The target is a PucR family transcriptional regulator from Streptomyces.

Target sequence: MSAVDEQAAAPTAPAAEDPIDVGTIEATIAAALRSGTSSMHAGEIVDLERMLRGHIALLLPSARQAAERLWRGGIDWHRRTARLDGIERQTRQGLGDSTFSGLVQVQLLARDCLWLLDEYTMRVAP

Starting antibody Fv (H: heavy, L: light; target residues unprefixed; each chain numbered sequentially): VH: QVQLVQSGAEVKKPGSSVKVSCKASGYTFTSYLLHWVRQAPGQGLEWMGWIFAGNGQTQYNEKFKGRVTITADKSTSTAYMELSSLRSEDTAVYYCARGLTTFRYWGQGTTVTVSS VL: DIQMTQSPSSLSASVGDRVTITCKASQNVDDMVAWYQQKPGKAPKSLISSASNLRSGVPSRFSGSGSGTDFTLTISSLQPEDFATYFCQQSLNPLSTFGQGTKVEIK

Structure prediction before any mutation:
Amino acid sequence: MSAVDEQAAAPTAPAAEDPIDVGTIEATIAAALRSGTSSMHAGEIVDLERMLRGHIALLLPSARQAAERLWRGGIDWHRRTARLDGIERQTRQGLGDSTFSGLVQVQLLARDCLWLLDEYTMRVAP
Amino acid sequence: QVQLVQSGAEVKKPGSSVKVSCKASGYTFTSYLLHWVRQAPGQGLEWMGWIFAGNGQTQYNEKFKGRVTITADKSTSTAYMELSSLRSEDTAVYYCARGLTTFRYWGQGTTVTVSS
Amino acid sequence: DIQMTQSPSSLSASVGDRVTITCKASQNVDDMVAWYQQKPGKAPKSLISSASNLRSGVPSRFSGSGSGTDFTLTISSLQPEDFATYFCQQSLNPLSTFGQGTKVEIK
Repeated sequence: MSAVDEQAAAPTAPAAEDPIDVGTIEATIAAALRSGTSSMHAGEIVDLERMLRGHIALLLPSARQAAERLWRGGIDWHRRTARLDGIERQTRQGLGDSTFSGLVQVQLLARDCLWLLDEYTMRVAP
Repeated sequence: QVQLVQSGAEVKKPGSSVKVSCKASGYTFTSYLLHWVRQAPGQGLEWMGWIFAGNGQTQYNEKFKGRVTITADKSTSTAYMELSSLRSEDTAVYYCARGLTTFRYWGQGTTVTVSS
Repeated sequence: DIQMTQSPSSLSASVGDRVTITCKASQNVDDMVAWYQQKPGKAPKSLISSASNLRSGVPSRFSGSGSGTDFTLTISSLQPEDFATYFCQQSLNPLSTFGQGTKVEIK
């Protein structure tokens, strides 16, 4: 028992910042917005909501940081800050705190995620 | 540099099929959606569908459902759009484009002429 | 499903003129509108995303505004290279739809 190094020096946790998989986020958004004219079962709605919240959580900090570099007296700072505040409010609404149907909530999260992704890609691929 | 290079012009008869290729370079092909958009002479742009080469997922404009098939070959970084049961109103320039909300990168276009 | 209607379909203008092109969506698209420039025989070129975000490398004389259903593209002082056809696009959902185009011609 004691002769083996039981501390398998597990590799350090994976890099904290994996590359953003833009295509996966795009596909999630497309799936969520396609549902506007077709019925979706409850399991699919829950899965999409969970994925969209994760994508927003991934994108939001860098969008917030980029907005903080703008001049606070400018229209761009005010517009972006207001949109980011709205996105944070939307993502903090739990299922129990909303009167939205699950489908409506998924579509709202998808619109937020789409805006964040567009902003991200404009910055990293000027 | 991101580049999308399409196959050459085609002349087709009604009822036949056409398959247009789009070879991507300058980015990770499997990490972005690729769209197909067409433009009839003197007309606006019409979105046809997209493919995510990373997993093969597609979505089509219902106008073309049943006639359009979009595929991708990861080993050559090439997407394909096949349109079947061609009609004269399918005469257009066909573009591939990368993006979701804004199509920042476009192929040079492929003219498909359908004439009897 | 979401229709984009541009006006005018064409206009004639002189170098130095202020040009405004409008685009109306059949339903609310938030700020998810893009604008493109297309010259004959060439693919469209992206100018603006999310109604007002100018793409890097696009001259500052181009600007966009609007939200909801009514959107505008403005060229503050028209230059010779700006004679082209301009398209709006709703990008709220993956079934992207485009306006029919506005041809800007030399007067």

All structures and binding changes described here are computational predictions, not experimental observations.

With H:R104K + L:N53R + L:L92I, predicted affinity rises. In CDR-L2, L:Arg53 gives up the asparagine's hydrogen bond to Arg80 and lies against Met122, despite the nearby positive charge of Arg80. L:Ile92 keeps the leucine's contact with Arg111. In CDR-H3, H:Lys104 loses a hydrogen bond to the Ala125 backbone, while H:Arg98 gains one to the Pro126 backbone. No substitution can be credited alone, and all three enter the reference, the best design so far.

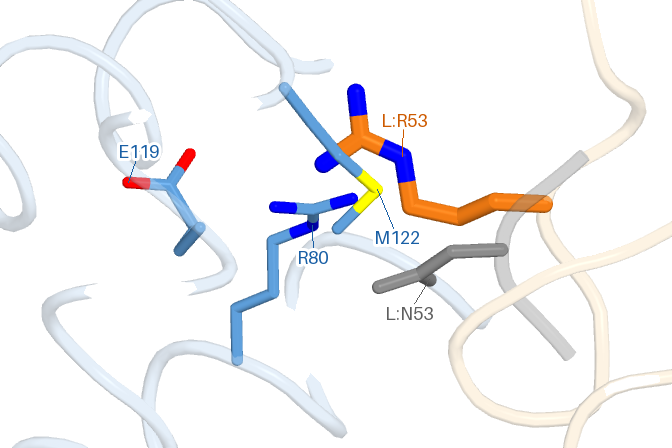
L:N53R beside Arg80, Glu119 and Met122, with the old side chain gray, the new one orange and target residues blue. The close-ups each come from a single predicted structure, whose polar contacts are dashed; the text follows the consensus of the predictions, so the two can differ.

H:R98S + H:L100R + L:S52D is expected to hurt badly. No reliable binding geometry emerges, so only the old contacts offer clues. H:Arg98 bonds to the Pro126 backbone, probably beyond a serine's reach, and H:Leu100 rests on Glu26 and Leu114, a partly nonpolar site. L:Ser52 has no lasting contact to lose.

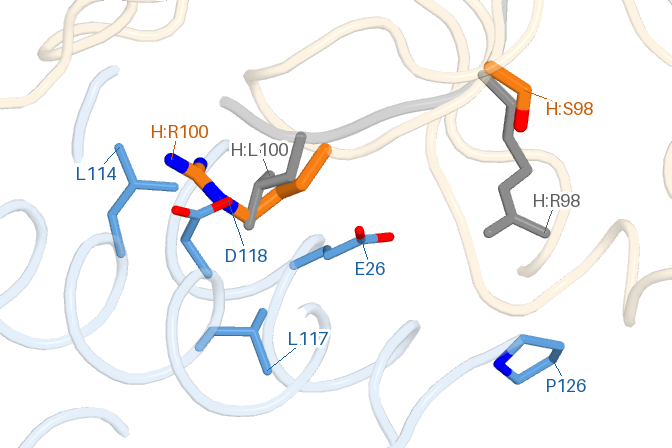
H:L100R and H:R98S, overlaid on the reference pose, with Glu26, Leu114, Asp118 and Pro126.

Predicted binding is greatly reduced by H:R98T + L:D31V + L:S49A, and the variant cannot be placed with confidence. Valine cannot reproduce the salt bridge from L:Asp31 in CDR-L1 to Arg83, and the arginine that reaches Pro126 is again removed. The framework residue L:Ser49 only grazes Met122 in the reference.

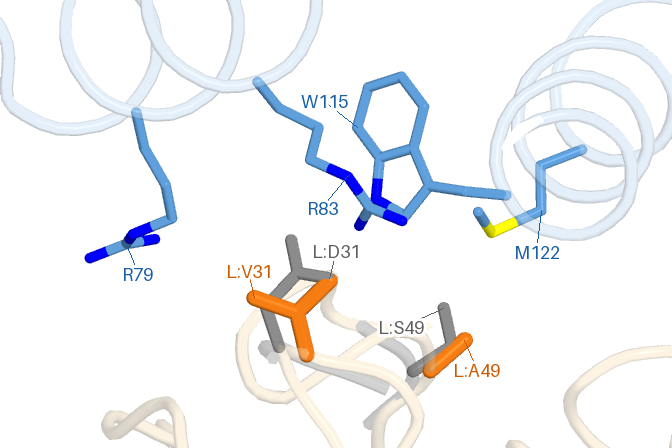
L:D31V and L:S49A, overlaid on the reference pose, with Arg83, Trp115 and Met122.

For H:Y32M + L:M32I + L:I92N, predicted affinity falls steeply. The substitutions alter three packing contacts: H:Tyr32 with Val22, L:Met32 with Leu114 and Trp115, and L:Ile92 with Arg111. Changes in shape and polarity may spoil these fits, but the modelled complex is too uncertain to show how.

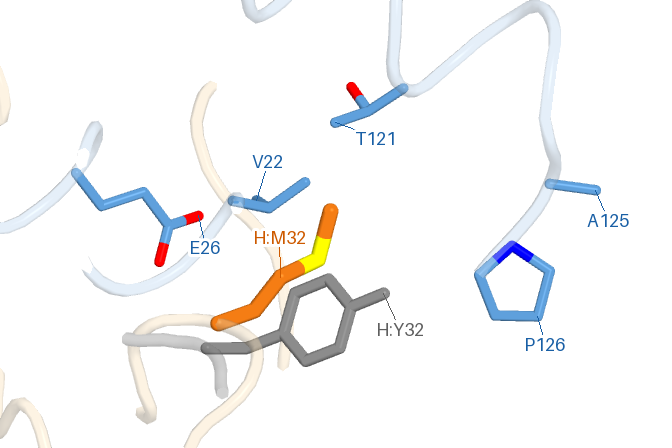
H:Y32M near Val22, Glu26 and Pro126.

H:F52Y + H:Q57F + H:Y105M is expected to reduce affinity sharply, again without a dependable pose. In the reference, H:Phe52 of CDR-H2 lies over Gly23 and Ala27, H:Gln57 skims Ala27, and H:Tyr105 leans on Pro126. Aromatic rings suit small helix residues and prolines, so disturbing either ring could contribute.

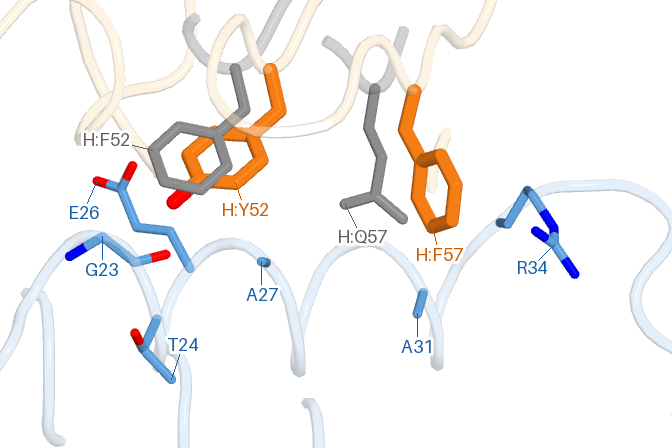
H:F52Y and H:Q57F near Gly23, Ala27, Ala31 and Arg34.

H:L100R + L:D30T + L:R53D brings a large fall in predicted affinity and leaves the binding mode unresolved. It puts a charge where H:Leu100 meets Glu26 and Leu114, removes the salt bridge from L:Asp30 to Arg83, and shortens the side chain touching Met122. Any relief of repulsion with Arg80 apparently fails to compensate.

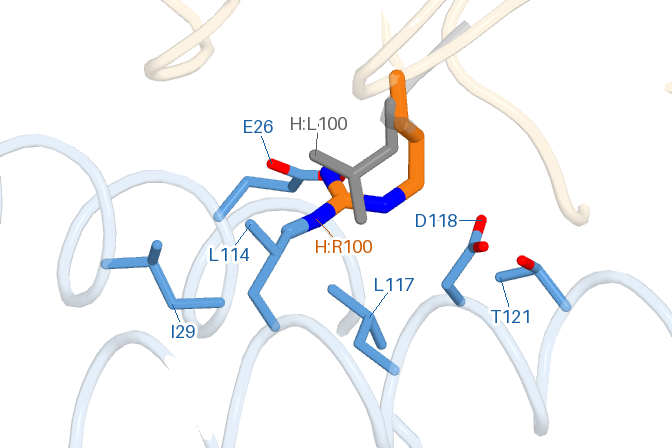
H:L100R among Glu26, Leu114, Leu117 and Asp118.

H:Y32H alone is expected to enhance affinity greatly. The tyrosine in CDR-H1 lies against Val22, whereas the histidine packs against Glu26 and hydrogen-bonds to it. The binder shifts, bringing H:Trp50 onto Leu33 and Arg34 while giving up contacts with Gly23 and Pro126. A compact ring that can donate a hydrogen bond to the carboxylate seems to suit this site. The variant becomes the reference.

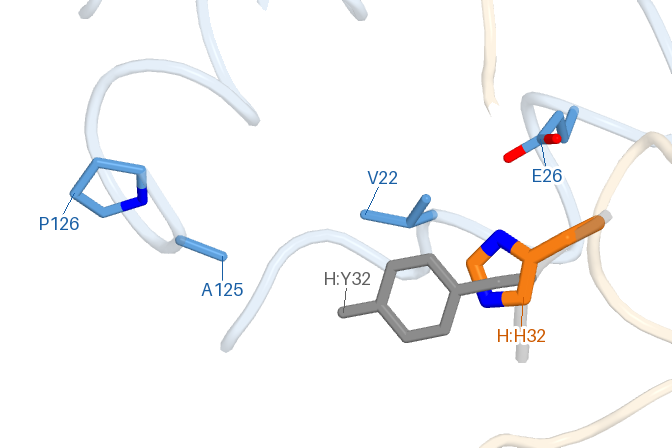
H:Y32H with Val22 and Glu26.

When H:L100R is made by itself, predicted affinity drops markedly. The leucine sits among Glu26, Leu114, Leu117 and Asp118. Arginine forms salt bridges with both acids and a hydrogen bond to Thr121, yet H:His32 loses its bond to Glu26, and H:Trp50 leaves Leu33 and Arg34. The new ion pairs probably cannot repay the cost of burying a long, charged side chain and disrupting other contacts.

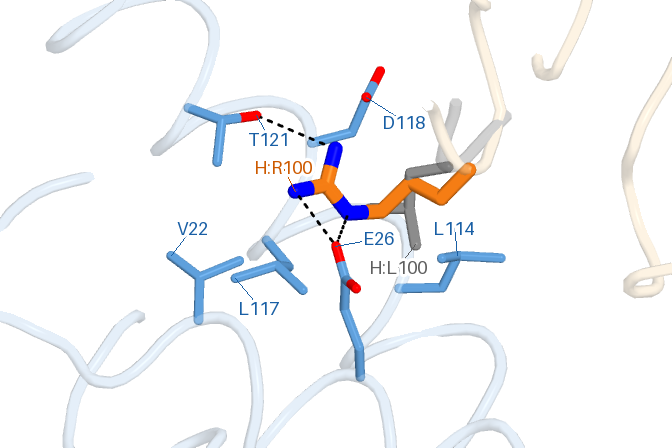
H:L100R with Glu26, Leu114, Asp118 and Thr121.

H:Q59E + L:S56G + L:P94R is expected to hurt considerably. H:Glu59 trades a hydrogen bond to the Leu33 backbone for bonds to Ser35, and L:Gly56 loses the serine's contact with Pro126. In CDR-L3, L:Arg94 keeps the proline's contact with Leu114 and adds Ile29, placing a charge beside nonpolar residues. That mismatch may matter, as may the packing lost by H:Trp50 and H:Phe52.

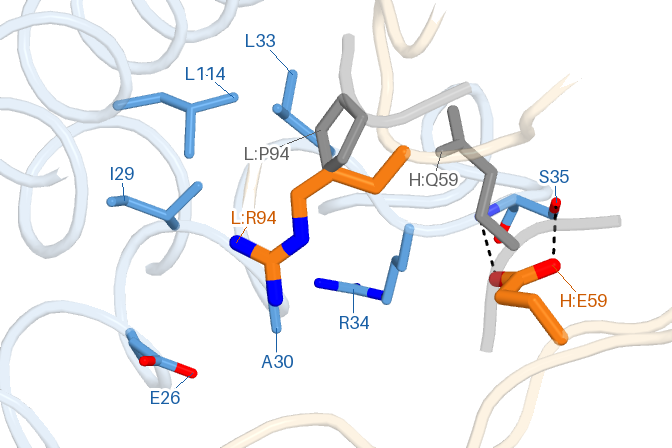
L:P94R and H:Q59E with Ile29, Leu33, Ser35 and Leu114.

Predicted binding is reduced with H:F52L + H:Q57F + H:T101V. H:Leu52 still covers Ala27 and Ala30 but no longer reaches Glu26. H:Phe57 and H:Val101 preserve the earlier packing but cannot make the hydrogen bonds to Arg34 and Asp118, respectively. L:Ser50 also loses its bond to Asp118. Nonpolar replacements seem to leave these charged residues short of partners.

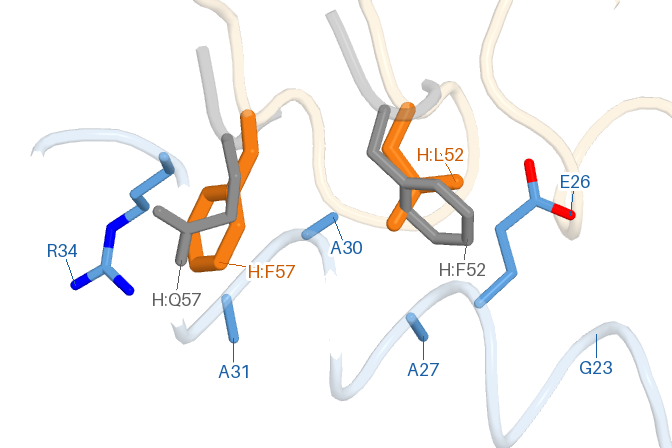
H:F52L and H:Q57F with Glu26, Ala27, Ala30 and Arg34.

H:L33H + L:M32F + L:S91A is expected to help. H:His33 keeps the leucine's backbone hydrogen bond to Glu26 and adds a side-chain bond and packing. L:Phe32 covers Leu114 and Trp115, as methionine does, and extends to Arg111, while L:Ala91 only brushes Leu114, like the serine before it. The pose moves: L:Asp31 pairs with Arg83, H:Leu100 reaches Ile29, and H:Trp50 loses packing. The second histidine and the broad aromatic face are both plausible contributors, and all three substitutions join the reference.

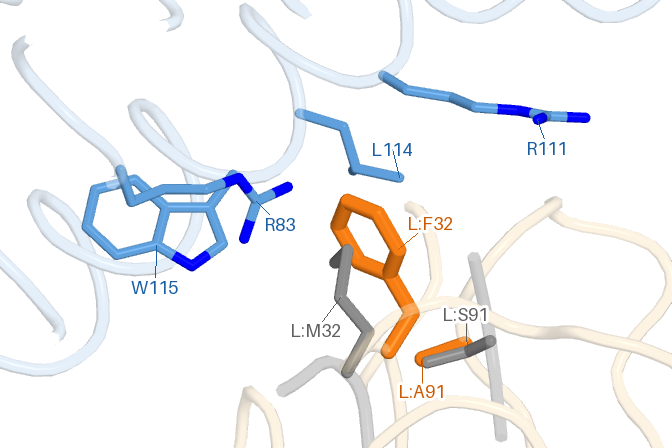
L:M32F and L:S91A with Arg111, Leu114 and Trp115.

Predicted affinity falls a long way with H:S31R + H:T101S + L:D31Y. H:Arg31 turns a marginal contact into a salt bridge with Asp21 and a hydrogen bond to Thr24. However, L:Tyr31 forfeits the aspartate's salt bridge to Arg83 and hydrogen bond to Trp115, and H:Ser101, lacking threonine's methyl group, scarcely reaches Leu114. These losses appear to outweigh the gain at the edge.

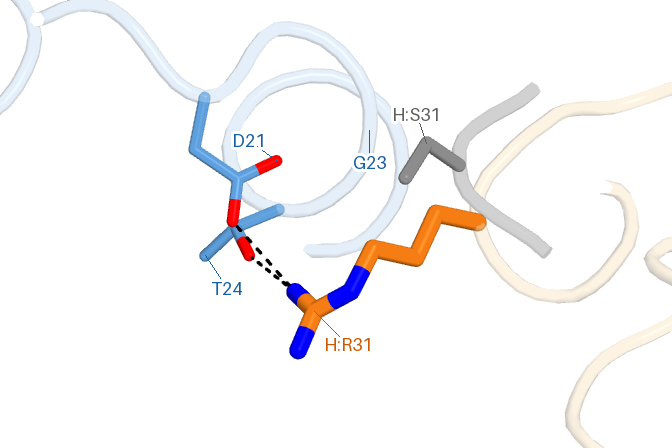
H:S31R with Asp21, Gly23 and Thr24.

H:F52M + H:L100Q + L:N93L is expected to reduce affinity substantially. H:Met52 holds Gly23 but loses Ala27. H:Gln100 hydrogen-bonds to Glu26 and Thr121, abandoning Ile29 and Leu114, which L:Leu93 now contacts. As with arginine at H:100, the bond from H:His32 to Glu26 disappears, suggesting that a polar residue here competes with the histidine.

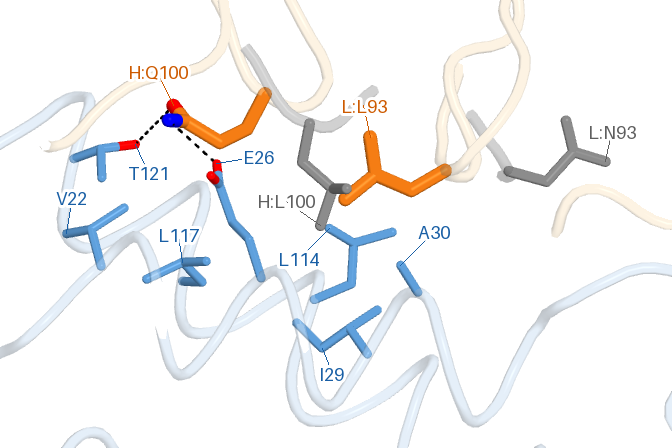
H:L100Q and L:N93L with Glu26, Ile29, Leu114 and Thr121.

L:P94L leaves predicted binding essentially unchanged. Leucine keeps the proline's contact with Leu33 and adds Ala30 and Leu114, but H:Leu100 loses Ile29 and the hydrogen bonds around Asp118 are reshuffled. Gains and losses seem to cancel, and the reference keeps its proline.

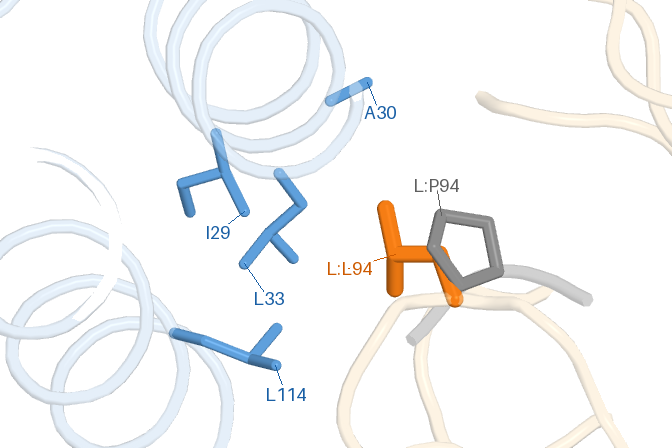
L:P94L with Ala30, Leu33 and Leu114.

With H:H33R + H:F52Y + L:S52Y, predicted affinity falls. H:Arg33 replaces the histidine's hydrogen bonds to Glu26 with a salt bridge. H:Tyr52 bonds to the Gly23 backbone but leaves Ala27, and L:Tyr52 reaches Asp76 and Arg79, where serine has little contact. The binder shifts, and H:His32 releases Glu26. The new interactions apparently do not replace the paired histidines.

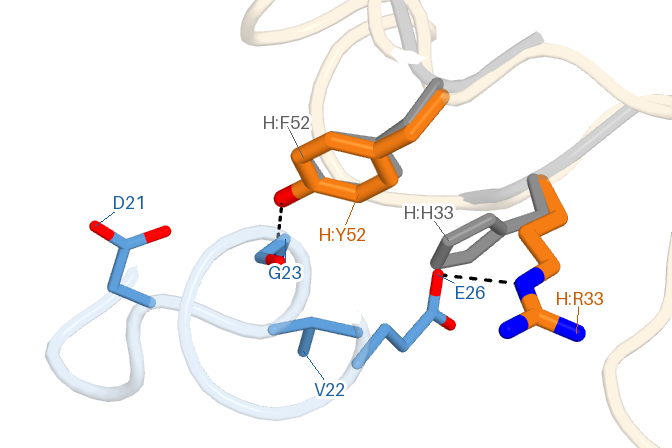
H:F52Y and H:H33R near Gly23 and Glu26, with the reference overlaid on the new pose.

H:T58D + H:Y105W + L:F32D is expected to hurt severely. H:Asp58 loses the backbone hydrogen bond to Arg34, and H:Trp105 fails to maintain the tyrosine's contact with Pro126. L:Asp32 leaves Leu114 and Trp115 and hardly meets Arg111. Despite that arginine's charge, the patch seems to call for a broad nonpolar side chain.

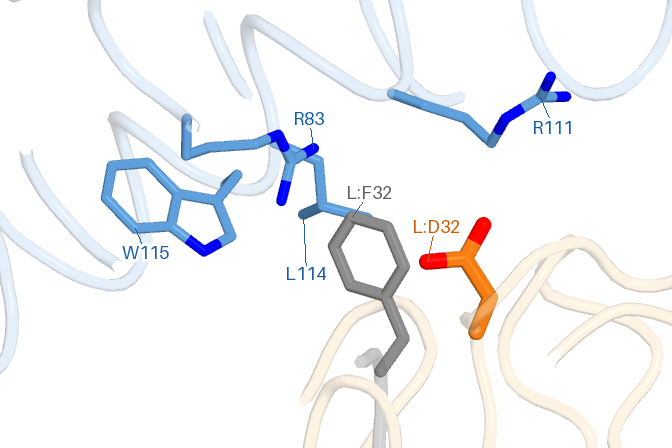
L:F32D with Arg111, Leu114 and Trp115.

Predicted binding is much reduced by H:H33F + H:L100Y + L:R53E. H:Phe33 packs along Glu26, Ala27 and Ala30 but makes no hydrogen bond to Glu26, and H:His32 loses its own. H:Tyr100 retains the leucine's contacts and bonds to the Ala30 backbone. L:Glu53 still touches Met122 but gives up the arginine's salt bridge to Asp118 and contact with Glu119. Extra packing seems a poor exchange for partners to the target's acids.

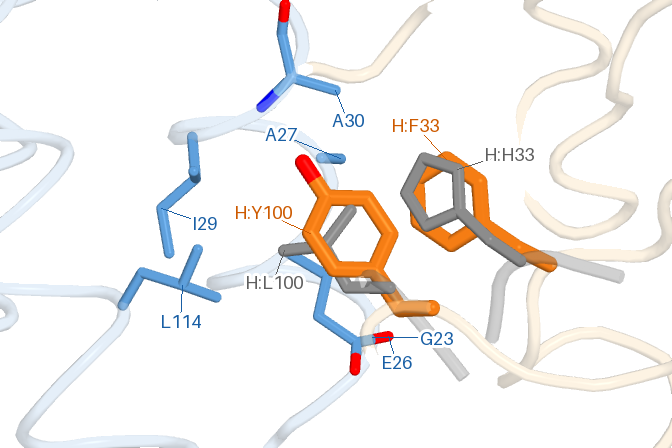
H:L100Y and H:H33F with Glu26, Ile29, Ala30 and Leu114.

The best design overall carries H:Y32H + H:L33H + H:R104K + L:M32F + L:N53R + L:S91A + L:L92I. Its interface is confidently modelled, and its predicted affinity is far above that of the starting antibody.

Final sequence: VH: QVQLVQSGAEVKKPGSSVKVSCKASGYTFTSHHLHWVRQAPGQGLEWMGWIFAGNGQTQYNEKFKGRVTITADKSTSTAYMELSSLRSEDTAVYYCARGLTTFKYWGQGTTVTVSS VL: DIQMTQSPSSLSASVGDRVTITCKASQNVDDFVAWYQQKPGKAPKSLISSASRLRSGVPSRFSGSGSGTDFTLTISSLQPEDFATYFCQQAINPLSTFGQGTKVEIK

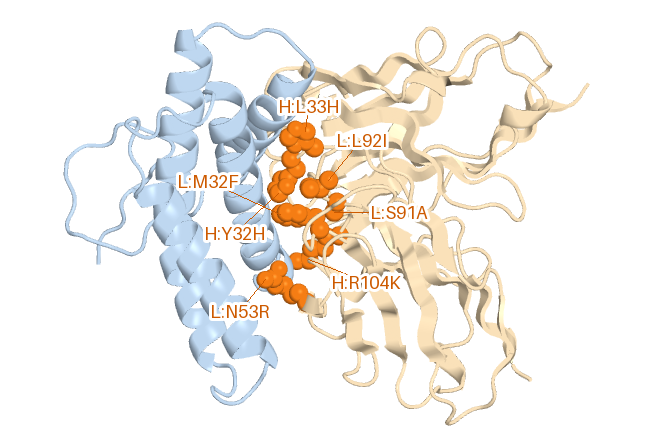
The final complex, with the target pale blue, the binder pale orange and side chains that differ from the start as orange spheres.

The predictions favor a binder that satisfies the target's acids while covering the nonpolar surface between them. Glu26 is best served by histidines at H:32 and H:33, the first supported by a single substitution. Asp118 takes hydrogen bonds from L:Ser49 and L:Ser50 and a salt bridge from L:Arg53, while Arg83 and Trp115 pair with an aspartate at L:31.

For packing, the predictions favor leucine at H:100 against Ile29 and Leu114, phenylalanine at L:32 over Arg111, Leu114 and Trp115, phenylalanine at H:52 over Gly23 and Ala27, and tyrosine at H:105 on Pro126. L:94 accepts proline or leucine. Most of these preferences are inferred from combined substitutions.

The clearest thing to avoid is arginine at H:100, and variants with glutamine or tyrosine there also fare poorly. So do those with an acid at L:32 or L:53, or without the aspartate at L:31. Wherever a new contact comes at the price of the bond from H:His32 to Glu26, predicted affinity falls.